Target, a virion structural protein from an Armatimonadota bacterium: MAIQSVTYRGKLDVVEVPSGAGIAPTSVVNHTLFSGGVTVGRDDVYGPTTTPACNAVADFQQALTSGAATIDLTNLPAFGGASQSFSGKKVVAAKFRNPSTNANAITIAQGGTNPYGLLGTTFSVTLQPGQEILFGPQAAIAANTPTVSSTVKNIALTGTGSQALDVLLVAG
Starting binder, an antibody Fv with one heavy and one light variable domain: VH: QVQLVESGGGLIQPGGSLRLSCAVSGFPLGDANNTWVRQAPGKGLEWVSVINLLGDTHYADSVVGRFTISRDNSKNTLYLQMNSLRAEDTAVYYCASFIPPGYGKTRDDYWGQGTLVTVSS VL: DIQMTQSPSTLSASVGDRVTITCRASQSIDTDLAWYQQKPGKAPKLLIYDASKLQSGVPSRFSGSGSGTEFTLTISSLQPDDFATYYCQQEYSFLSYTFGQGTKVDIK

Predicted complex (target, then binder):
Amino acid sequence: MAIQSVTYRGKLDVVEVPSGAGIAPTSVVNHTLFSGGVTVGRDDVYGPTTTPACNAVADFQQALTSGAATIDLTNLPAFGGASQSFSGKKVVAAKFRNPSTNANAITIAQGGTNPYGLLGTTFSVTLQPGQEILFGPQAAIAANTPTVSSTVKNIALTGTGSQALDVLLVAG
Amino acid sequence: QVQLVESGGGLIQPGGSLRLSCAVSGFPLGDANNTWVRQAPGKGLEWVSVINLLGDTHYADSVVGRFTISRDNSKNTLYLQMNSLRAEDTAVYYCASFIPPGYGKTRDDYWGQGTLVTVSS
Amino acid sequence: DIQMTQSPSTLSASVGDRVTITCRASQSIDTDLAWYQQKPGKAPKLLIYDASKLQSGVPSRFSGSGSGTEFTLTISSLQPDDFATYYCQQEYSFLSYTFGQGTKVDIK
């Protein structure tokens, strides 16, 4: 399988209304922050030959066992139940979602051994049920995450029981 | 080949202290949840303590405040510091680790052979 | 803490028998239950995790079922190697990983 395109859409829109806005016409205030900057209204589209290059994707639920799991970036799901490795690639974009049907938080961090510093050399992100985080590049910015290797590969998850985290990773 | 070897057990008087060690080979401790489980003579298994992938520690009510679990990833060794020992702490102490399942792999579950701690006057 | 209660405490069975061991949790633990086998003088061996998933290398005569508060380990046709003590353990609460009190399976 080969990636044809990746559309990255890091956008947050906020609409404010003045207090006491009744039936009279009022201006609303729109606040928007895009991945392409505050003045760019265009999605970022990537592929195997862009900057950053995007040529691998893993889309899966990572179940915990006894409150733990390790995402090994050199052994990930591929289409059709095969496995793939991101070795030699950088994680360009990632989305993690703690489904609202879970009862407890899930924490994402670099692994204990062979850590992959997705969000810095050391990091810890805790998602409550129903929370998600999306990480990705601004337009035409080379990936600055670590290169995946046999010694730089592990993302650790902790949480409760067998609850699962939704994971989408894009690399190149 | 995976091997977990406990040491540091022995005879101690009530109120004393011991430090158990579990030397691990064949996998890195930082990839696993690491636990201590004890079994009093002729009795069932009792969970004692865990240190998880992130280094968070938890303890059974019967030992909290007296026992401390720790690990040294550079030596690949798990520890249990046991203070204020009581006769009821007499047991075989097992270290156990499980490596969570990854893609296409089942959970790995590893146990040591145990070390006997006897608390007696 | 989540209390785990096994039944029976002991049972006698013959080779070829179907053996059923029950584990009850004091609150729901979803499917976060493991079954262990222990022989005298040996460390426990994992048989089943997540209530029903067979550990690698464990014979298919072992099966697990249940969710919530009631769980069952079944040995479909007991073999000489299966005379041992069996423990359930809840893996739901990271604050404690409580074991049941055990079920000894003896030869009749």

Residues are numbered sequentially along each chain shown, not by an antibody numbering scheme. Everything here, structures and outcomes alike, is computed; no binding has been measured in the laboratory.

The site on the target is a patch of neighbouring strands with loops around its edge. The strands offer mostly small or greasy residues: Ala68, Ala69 and Thr70; Leu76 and Pro77; Ala82 and Ser83; Thr107 and Ala109; Ala156 to Thr158. The loops add small polar groups, among them Thr65, Ser66, Asn75, Thr113 and Ser162. No residue in the patch carries a charge.

In the starting model, heavy Leu53 and Leu54 lie on the strands, and the long third heavy loop (Phe98, Pro100, Pro101, Tyr103) covers Thr65 through Ser83. The light chain holds the loop edge, with Asp32 at Ser162, Tyr92 at Thr160 and Gly161, and Glu91 and Tyr97 at Ser66. Each round below tests one or more swaps on the template, the best design so far.

## Round 1: heavy P28T

Heavy Pro28 sits in the first heavy loop, resting against the target's Thr113. The swap puts a threonine there, similar in size but carrying a hydroxyl.

Honestly, the P28T mutant looks like an improvement in the computed ranking, so it joins the template. Thr28 keeps the packing on Thr113 and adds a hydrogen bond to it. A likely reason is that a polar side chain suits a polar neighbour better than proline does. Heavy Leu53 loses its contact with Ala156, evidently a tolerable cost.

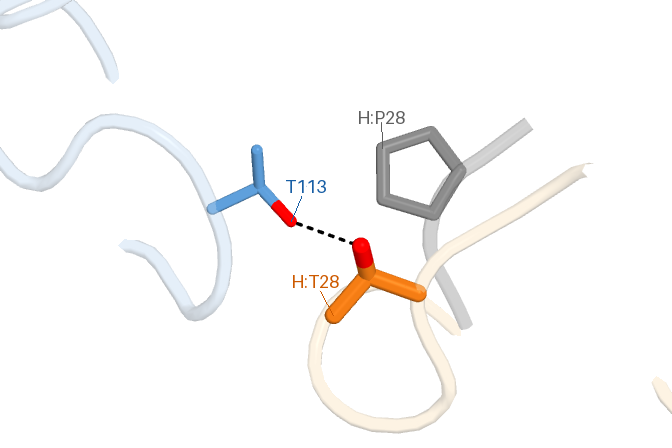
Heavy P28T beside target Thr113, with the old side chain in gray, the new one in orange and the target in blue. Each close-up shows one of several predicted models, with close polar atoms joined by dashes; some don't hold up in repeat predictions, and the text doesn't count them.

## Round 2: heavy F98G, heavy P100M and light T31A

Two swaps fall in the third heavy loop. Phe98 packs on the target's Thr65 and Ser66, and Pro100 on Ala68 and Ala69. The third is in the first light loop, where Thr31 only skims Ser162.

When the three are introduced together, the complex with the target is predicted to be much weaker, and the template stays with P28T alone. The model cannot place any of the three new residues reliably. Glycine has no side chain to replace the phenylalanine ring, which may be part of the loss, but this round cannot divide the blame.

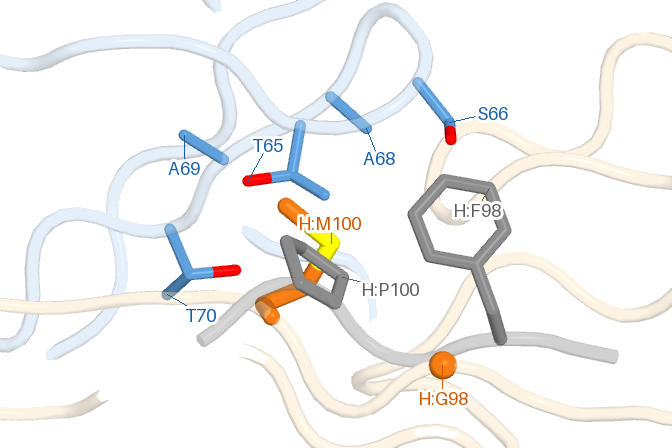
Heavy P100M and F98G near target Thr65, Ser66, Ala68, Ala69 and Thr70.

## Round 3: light Y97T

Light Tyr97, in the third light loop, uses its side chain to hydrogen-bond to the backbone of the target's Ser66. Threonine still has a hydroxyl, but on a much shorter side chain.

The predicted outcome of Y97T for engagement of the target is a loss, and the swap is dropped. Thr97 makes no lasting contact with the target, probably because it is too short to reach Ser66. Heavy Tyr103 picks up some packing on Asn75, which does not make up the difference.

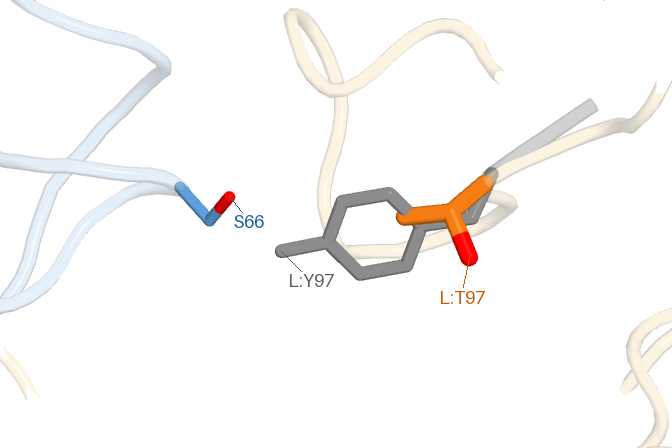
Light Y97T near target Ser66.

## Round 4: heavy L53I, light T31N and light F94T

Heavy Leu53, in the second heavy loop, packs on the target's Ala68 and Thr158 in the current template. Light Thr31 grazes Ser162, and light Phe94 comes close to Gly159 without settling on it.

If all three swaps are made, the binder is expected to bind the target far worse, so none is kept. None of the new residues gets a dependable position in the model. With the whole arrangement uncertain, the contacts cannot show which swap does the damage.

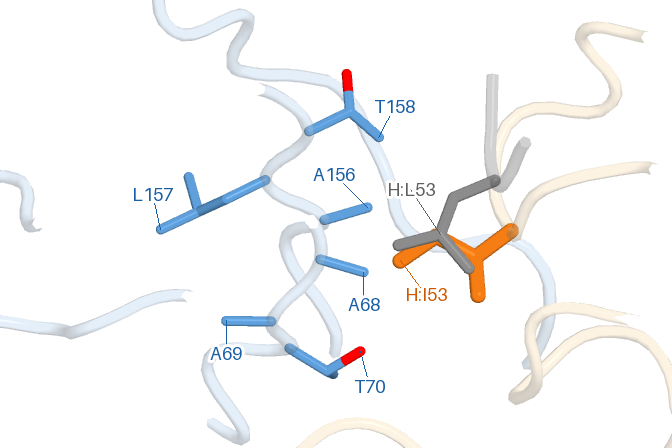
Heavy L53I near target Ala68, Ala69, Thr70, Ala156, Leu157 and Thr158.

## Round 5: heavy F98M, light F94T and light Y97E

Phe98 still packs on the target's Thr65 and Ser66, Phe94 still hovers near Gly159, and Tyr97 still holds the backbone of Ser66. The swaps bring in a flexible methionine, a small threonine and a charged glutamate.

Honestly, the triple mutant looks like a large improvement by prediction, and all three swaps enter the template. Met98 keeps Thr65 but gives up Ser66. Thr94 now brushes Ser66, Gly67 and Gly159, while Glu97 merely comes near Ser66. Elsewhere, heavy Leu53 gains Ala69 and Ala156, and heavy Tyr103 gains Asn75. Slimmer side chains at 98 and 94 may let the rest of the binder settle closer, but the gain belongs to the trio, not to any one member.

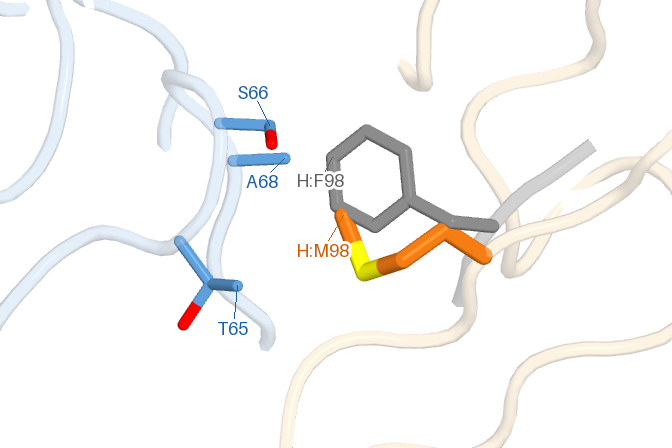
Heavy F98M near target Thr65, Ser66 and Ala68.

## Round 6: light D32E

Light Asp32, in the first light loop, packs on the target's Gly161 and Ser162, and its side chain hydrogen-bonds to Ser162 at both backbone and side chain. Glutamate keeps the negative charge and is one carbon longer.

When D32E is introduced, the modelled complex with the target is much weaker, and Asp32 stays. Yet Glu32 shows the same contacts as before, so they do not explain the drop. The extra length may fit less comfortably, but that is only a guess.

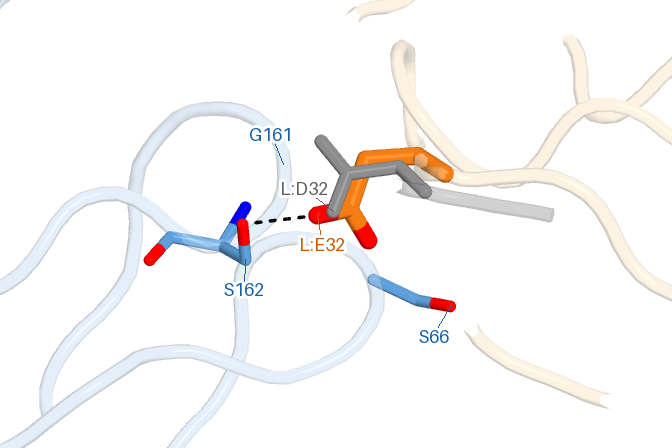
Light D32E near target Ser66, Gly161 and Ser162.

## Round 7: heavy P100M

Heavy Pro100 packs on the target's Ala68 and Ala69, in the middle of the third heavy loop. Here it is swapped alone for methionine, which is longer and more flexible.

The predicted outcome of P100M for engagement of the target is a large loss, and the template is unchanged. Met100 itself touches more, adding Thr65 to the two alanines. The cost appears next door: Pro101 loses Thr65, and the Tyr103 side chain loses its hydrogen bonds to the backbone of Gly81 and Ala82. Proline's rigidity probably helps hold this loop in shape. The result also makes P100M a plausible contributor to the failure in Round 2.

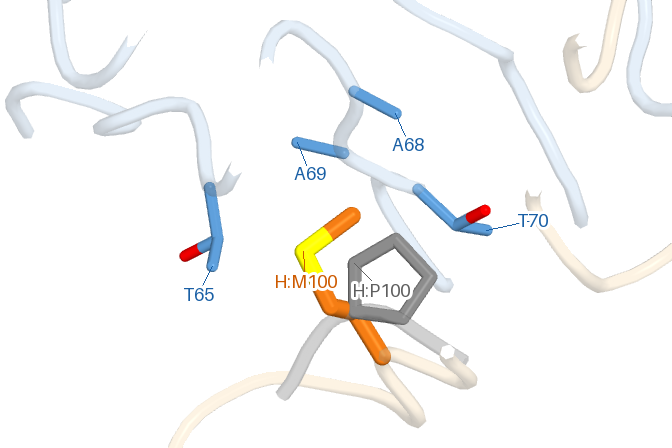
Heavy P100M near target Thr65, Ala68, Ala69 and Thr70.

## Round 8: heavy G102S

Heavy Gly102 lies between Pro101 and Tyr103 and only just approaches the target's Asn75. Serine adds a small polar side chain.

If G102S is made, the binder is predicted to bind the target worse, so glycine remains. Ser102 grazes Gln62 and Thr70 instead. Several contacts appear elsewhere, including a backbone-to-backbone hydrogen bond from Pro101 to Thr70, while Leu53 loses Ala69. On balance the contacts do not account for the loss; glycine's unusual backbone freedom may matter here.

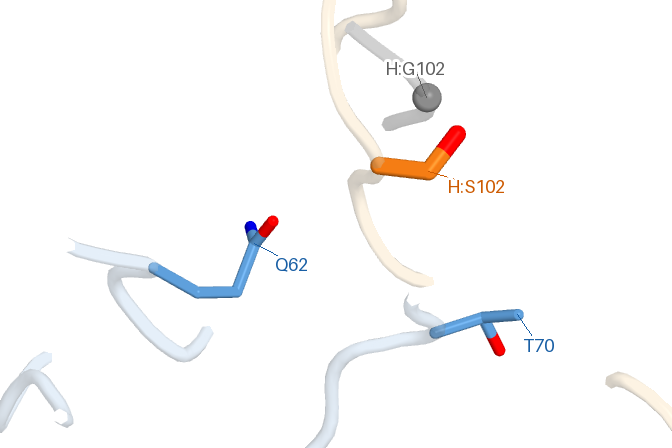
Heavy G102S near target Gln62 and Thr70.

## Round 9: heavy L53I

Heavy Leu53 now packs on the target's Ala68, Ala69 and Ala156. Isoleucine is equally greasy and the same size, but branches nearer the backbone.

Honestly, the L53I mutant looks like a wash in the computed ranking, and the template keeps leucine. Ile53 holds Ala68 and Ala156 but drops Ala69, while neighbouring Leu54 trades Thr107 for Ala156. Similar bulk and greasiness probably explain the tie. In this template, at least, L53I does not reproduce the collapse of Round 4.

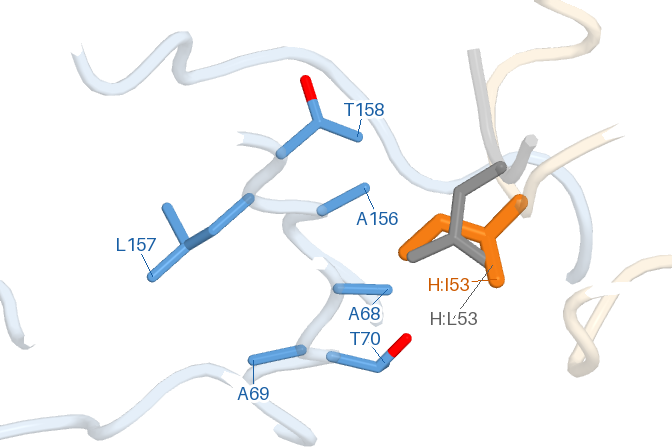
Heavy L53I near target Ala68, Ala69, Thr70, Ala156, Leu157 and Thr158.

## Round 10: heavy P100Y

Pro100 is tested again, this time with tyrosine. The proline's place is against the target's Ala68 and Ala69, and the newcomer is a large aromatic ring with a hydroxyl.

When P100Y is introduced, the complex with the target is predicted to be much weaker, and proline stays. The model offers no trustworthy position for Tyr100. A bulky ring probably has trouble fitting where a compact proline lies on two small alanines.

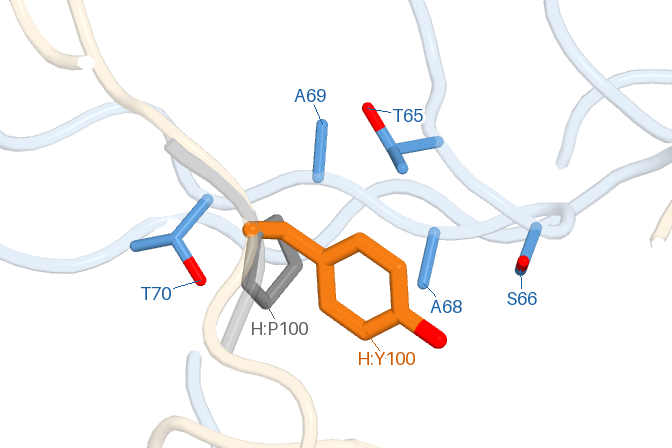
Heavy P100Y near target Thr65, Ser66, Ala68, Ala69 and Thr70.

## Round 11: heavy L54I

Heavy Leu54, beside Leu53, packs on the target's Thr107, Ala109 and Thr158. Isoleucine again changes the branching but not the bulk.

The predicted outcome of L54I for engagement of the target is no change, and leucine is retained. Ile54 packs only on Thr158, so two contacts vanish without a visible penalty. Its unchanged greasiness may be enough at this spot.

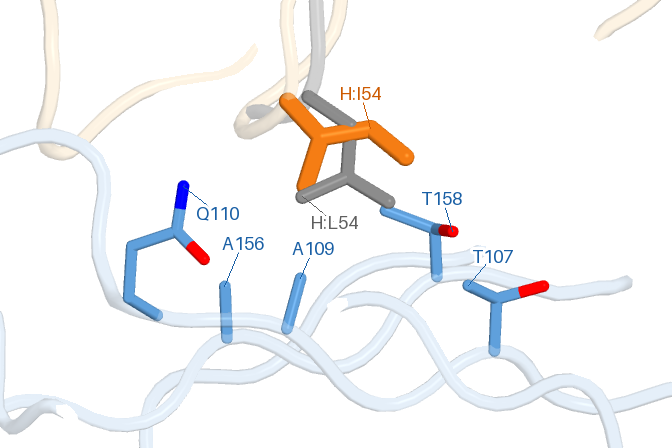
Heavy L54I near target Thr107, Ala109, Gln110, Ala156 and Thr158.

## Round 12: heavy P101T

Heavy Pro101 packs on the target's Thr65. Threonine is similar in size, but polar and without proline's ring.

If P101T is made, the binder is expected to bind the target far worse, and the swap is discarded. Thr101 has no lasting contact. Arg107 moves onto Thr65, but Leu53 loses Ala156, and Tyr103 loses both its backbone hydrogen bond to Asn75 and its side-chain bond to the backbone of Gly81. Losing proline's stiffness probably disturbs the loop beyond this one residue.

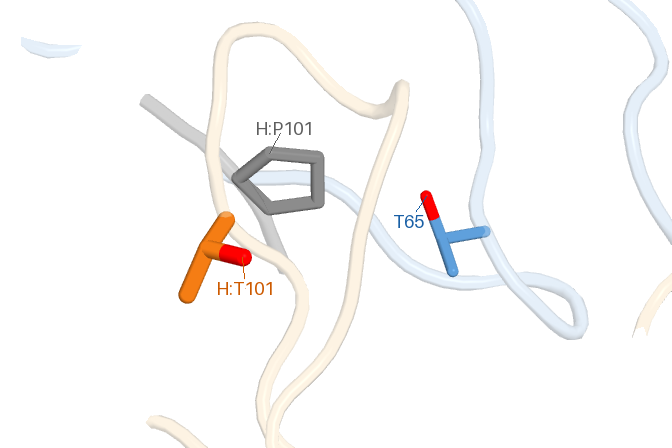
Heavy P101T near target Thr65.

## Round 13: heavy G30E, heavy L54H and light Y92N

Heavy Gly30 skims the target's Gly112 and Thr113. Heavy Leu54 packs on Thr107, Ala109 and Thr158. Light Tyr92 packs on Thr160 and shares a backbone-to-backbone hydrogen bond with Gly161.

Honestly, the triple mutant looks like a wash by prediction, and the template does not move. Glu30 packs on Gly112. His54 covers a wider stretch, adding Ala156 and Leu157, and hydrogen-bonds to Thr158. Asn92, however, barely reaches Thr160 and Gly161, and Leu53 gives up Ala69 and Ala156. Gains and losses may simply cancel, so no single swap can be judged.

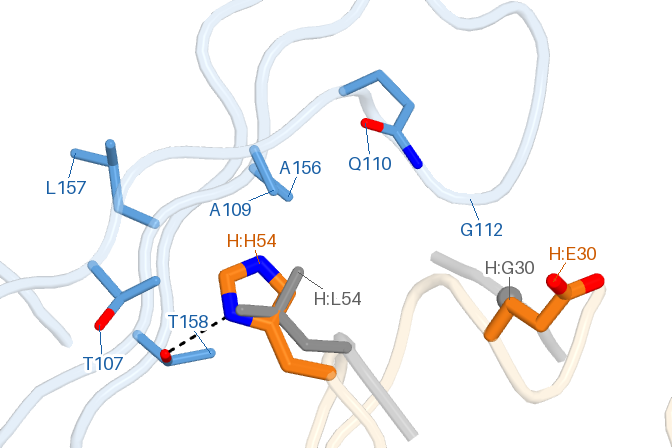
Heavy L54H and G30E near target Thr107, Ala109, Gln110, Gly112, Ala156, Leu157 and Thr158.

## Round 14: heavy L54V, heavy Y103N and light T94S

Leu54 has the strand contacts just described. Heavy Tyr103 is the busiest residue in the interface: it packs on the target's Asn75, Leu76, Pro77, Ala82 and Ser83, its backbone bonds to Asn75, and its side chain bonds to the backbone of Gly81 and Ala82. Light Thr94 only brushes Ser66, Gly67 and Gly159.

When these swaps are introduced, the complex with the target is predicted to be no different, and the template stands. Val54 and Ser94 make only glancing contacts. Asn103 packs on less, but keeps the backbone bond to Asn75 and forms side-chain bonds to Asn75, Ser83 and the backbone of Leu76. New polar contacts may offset the lost ring, though the three swaps are not separated.

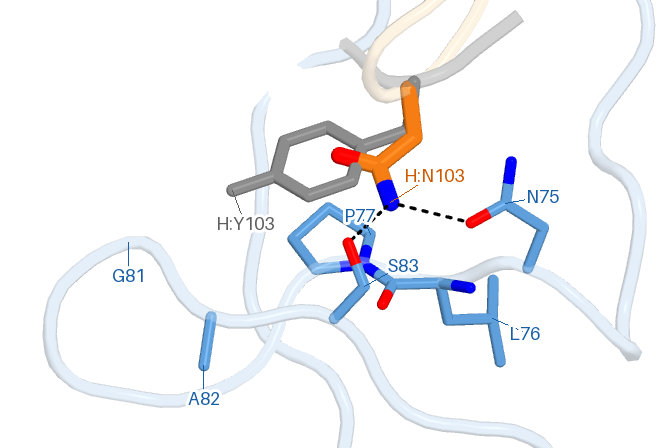
Heavy Y103N near target Asn75, Leu76, Pro77, Gly81, Ala82 and Ser83.

## Round 15: light T31N

Light Thr31, at the edge of the interface, just grazes the target's Ser162. Asparagine is slightly larger and also polar.

The predicted outcome of T31N for engagement of the target is no change, and threonine stays. Asn31 makes no lasting contact, and Leu53 on the heavy chain loses Ala156. A residue that contributed so little probably had little to lose.

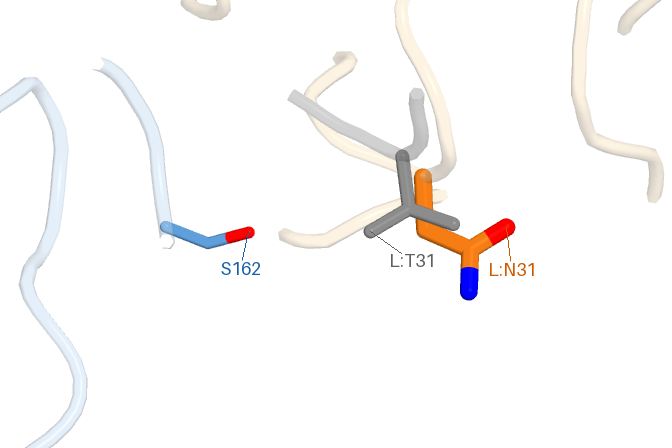
Light T31N near target Ser162.

## Round 16: heavy P100W

Pro100, still packed on the target's Ala68 and Ala69, is now swapped for tryptophan, the largest side chain of all.

If P100W is made, the binder is predicted to bind the target far worse, and proline holds its place. Trp100 cannot be positioned with any confidence. Its size is the likely problem, as with tyrosine, and like every replacement tried here it also gives up proline's rigidity.

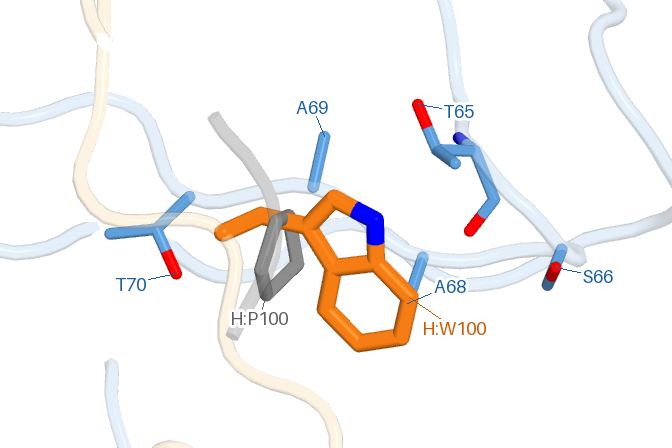
Heavy P100W near target Thr65, Ser66, Ala68, Ala69 and Thr70.

## Round 17: heavy G102L, heavy Y103F and heavy R107D

All three swaps are in the third heavy loop. Gly102 approaches the target's Asn75, Tyr103 makes its broad set of contacts from Asn75 to Ser83, and Arg107 skims Thr65 and Ser66. The changes add bulk, remove a hydroxyl and reverse a charge.

Honestly, the triple mutant looks like a large step backward in the prediction, and none of it is kept. The model loses a reliable placement for all three residues. Phenylalanine cannot make tyrosine's side-chain hydrogen bonds, which may contribute, but the other two swaps are equally open to suspicion.

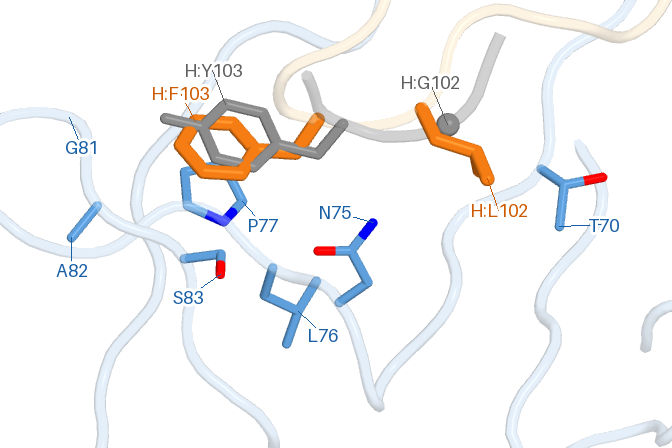
Heavy Y103F and G102L near target Thr70, Asn75, Leu76, Pro77, Gly81, Ala82 and Ser83.

## The best design

The overall best is the template set in Round 5. It carries heavy P28T and F98M with light F94T and Y97E, and is predicted to bind far better than the starting design.

Final binder: VH: QVQLVESGGGLIQPGGSLRLSCAVSGFTLGDANNTWVRQAPGKGLEWVSVINLLGDTHYADSVVGRFTISRDNSKNTLYLQMNSLRAEDTAVYYCASMIPPGYGKTRDDYWGQGTLVTVSS VL: DIQMTQSPSTLSASVGDRVTITCRASQSIDTDLAWYQQKPGKAPKLLIYDASKLQSGVPSRFSGSGSGTEFTLTISSLQPDDFATYYCQQEYSTLSETFGQGTKVDIK

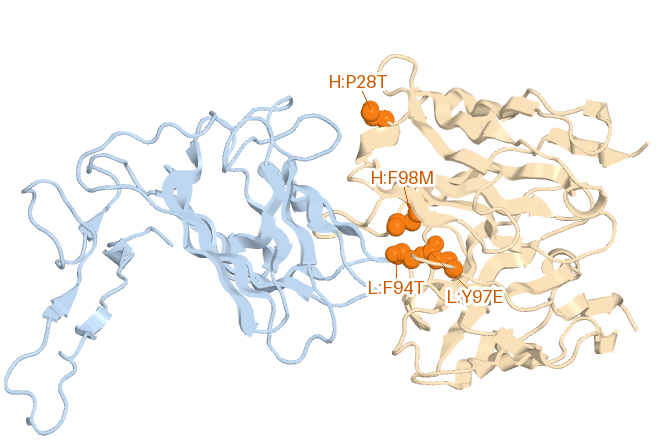
The whole final complex, with the target in pale blue, the binder in pale orange, and the side chains that differ from the start as orange spheres.

## What this target wants from a binder

The predictions favor a stiff, compact third heavy loop against Thr65, Ala68 and Ala69. Pro100 is the clearest case: methionine, tyrosine and tryptophan each fail badly there on their own. Pro101 is similarly hard to replace, at least with threonine, and Gly102 is better left without a side chain.

Next to that loop, heavy 53 and 54 want greasy, medium-sized side chains over the strands. Leucine and isoleucine score alike at both. Position 54 may also accept valine or histidine, though those were tried only in company.

At heavy 103, a side chain that can hydrogen-bond along Asn75 to Ser83 looks useful. Tyrosine does this while packing widely, and asparagine survives in a mixed set; the case against phenylalanine is unproven. At heavy 28, a small polar threonine suits Thr113 better than proline.

On the light chain, Asp32 should keep its exact length at Ser162, even though the contacts do not show why. Position 31 tolerates asparagine. At position 97, threonine alone is a loss from tyrosine, while glutamate belongs to the winning trio with heavy Met98 and light Thr94. That trio is best treated as a package, since its members were never tested apart.

What to avoid, then, is bulk or floppiness at heavy 100, loss of proline at 101, and the assumption that more contacts mean tighter binding. Several swaps here gain contacts and are still predicted to do worse.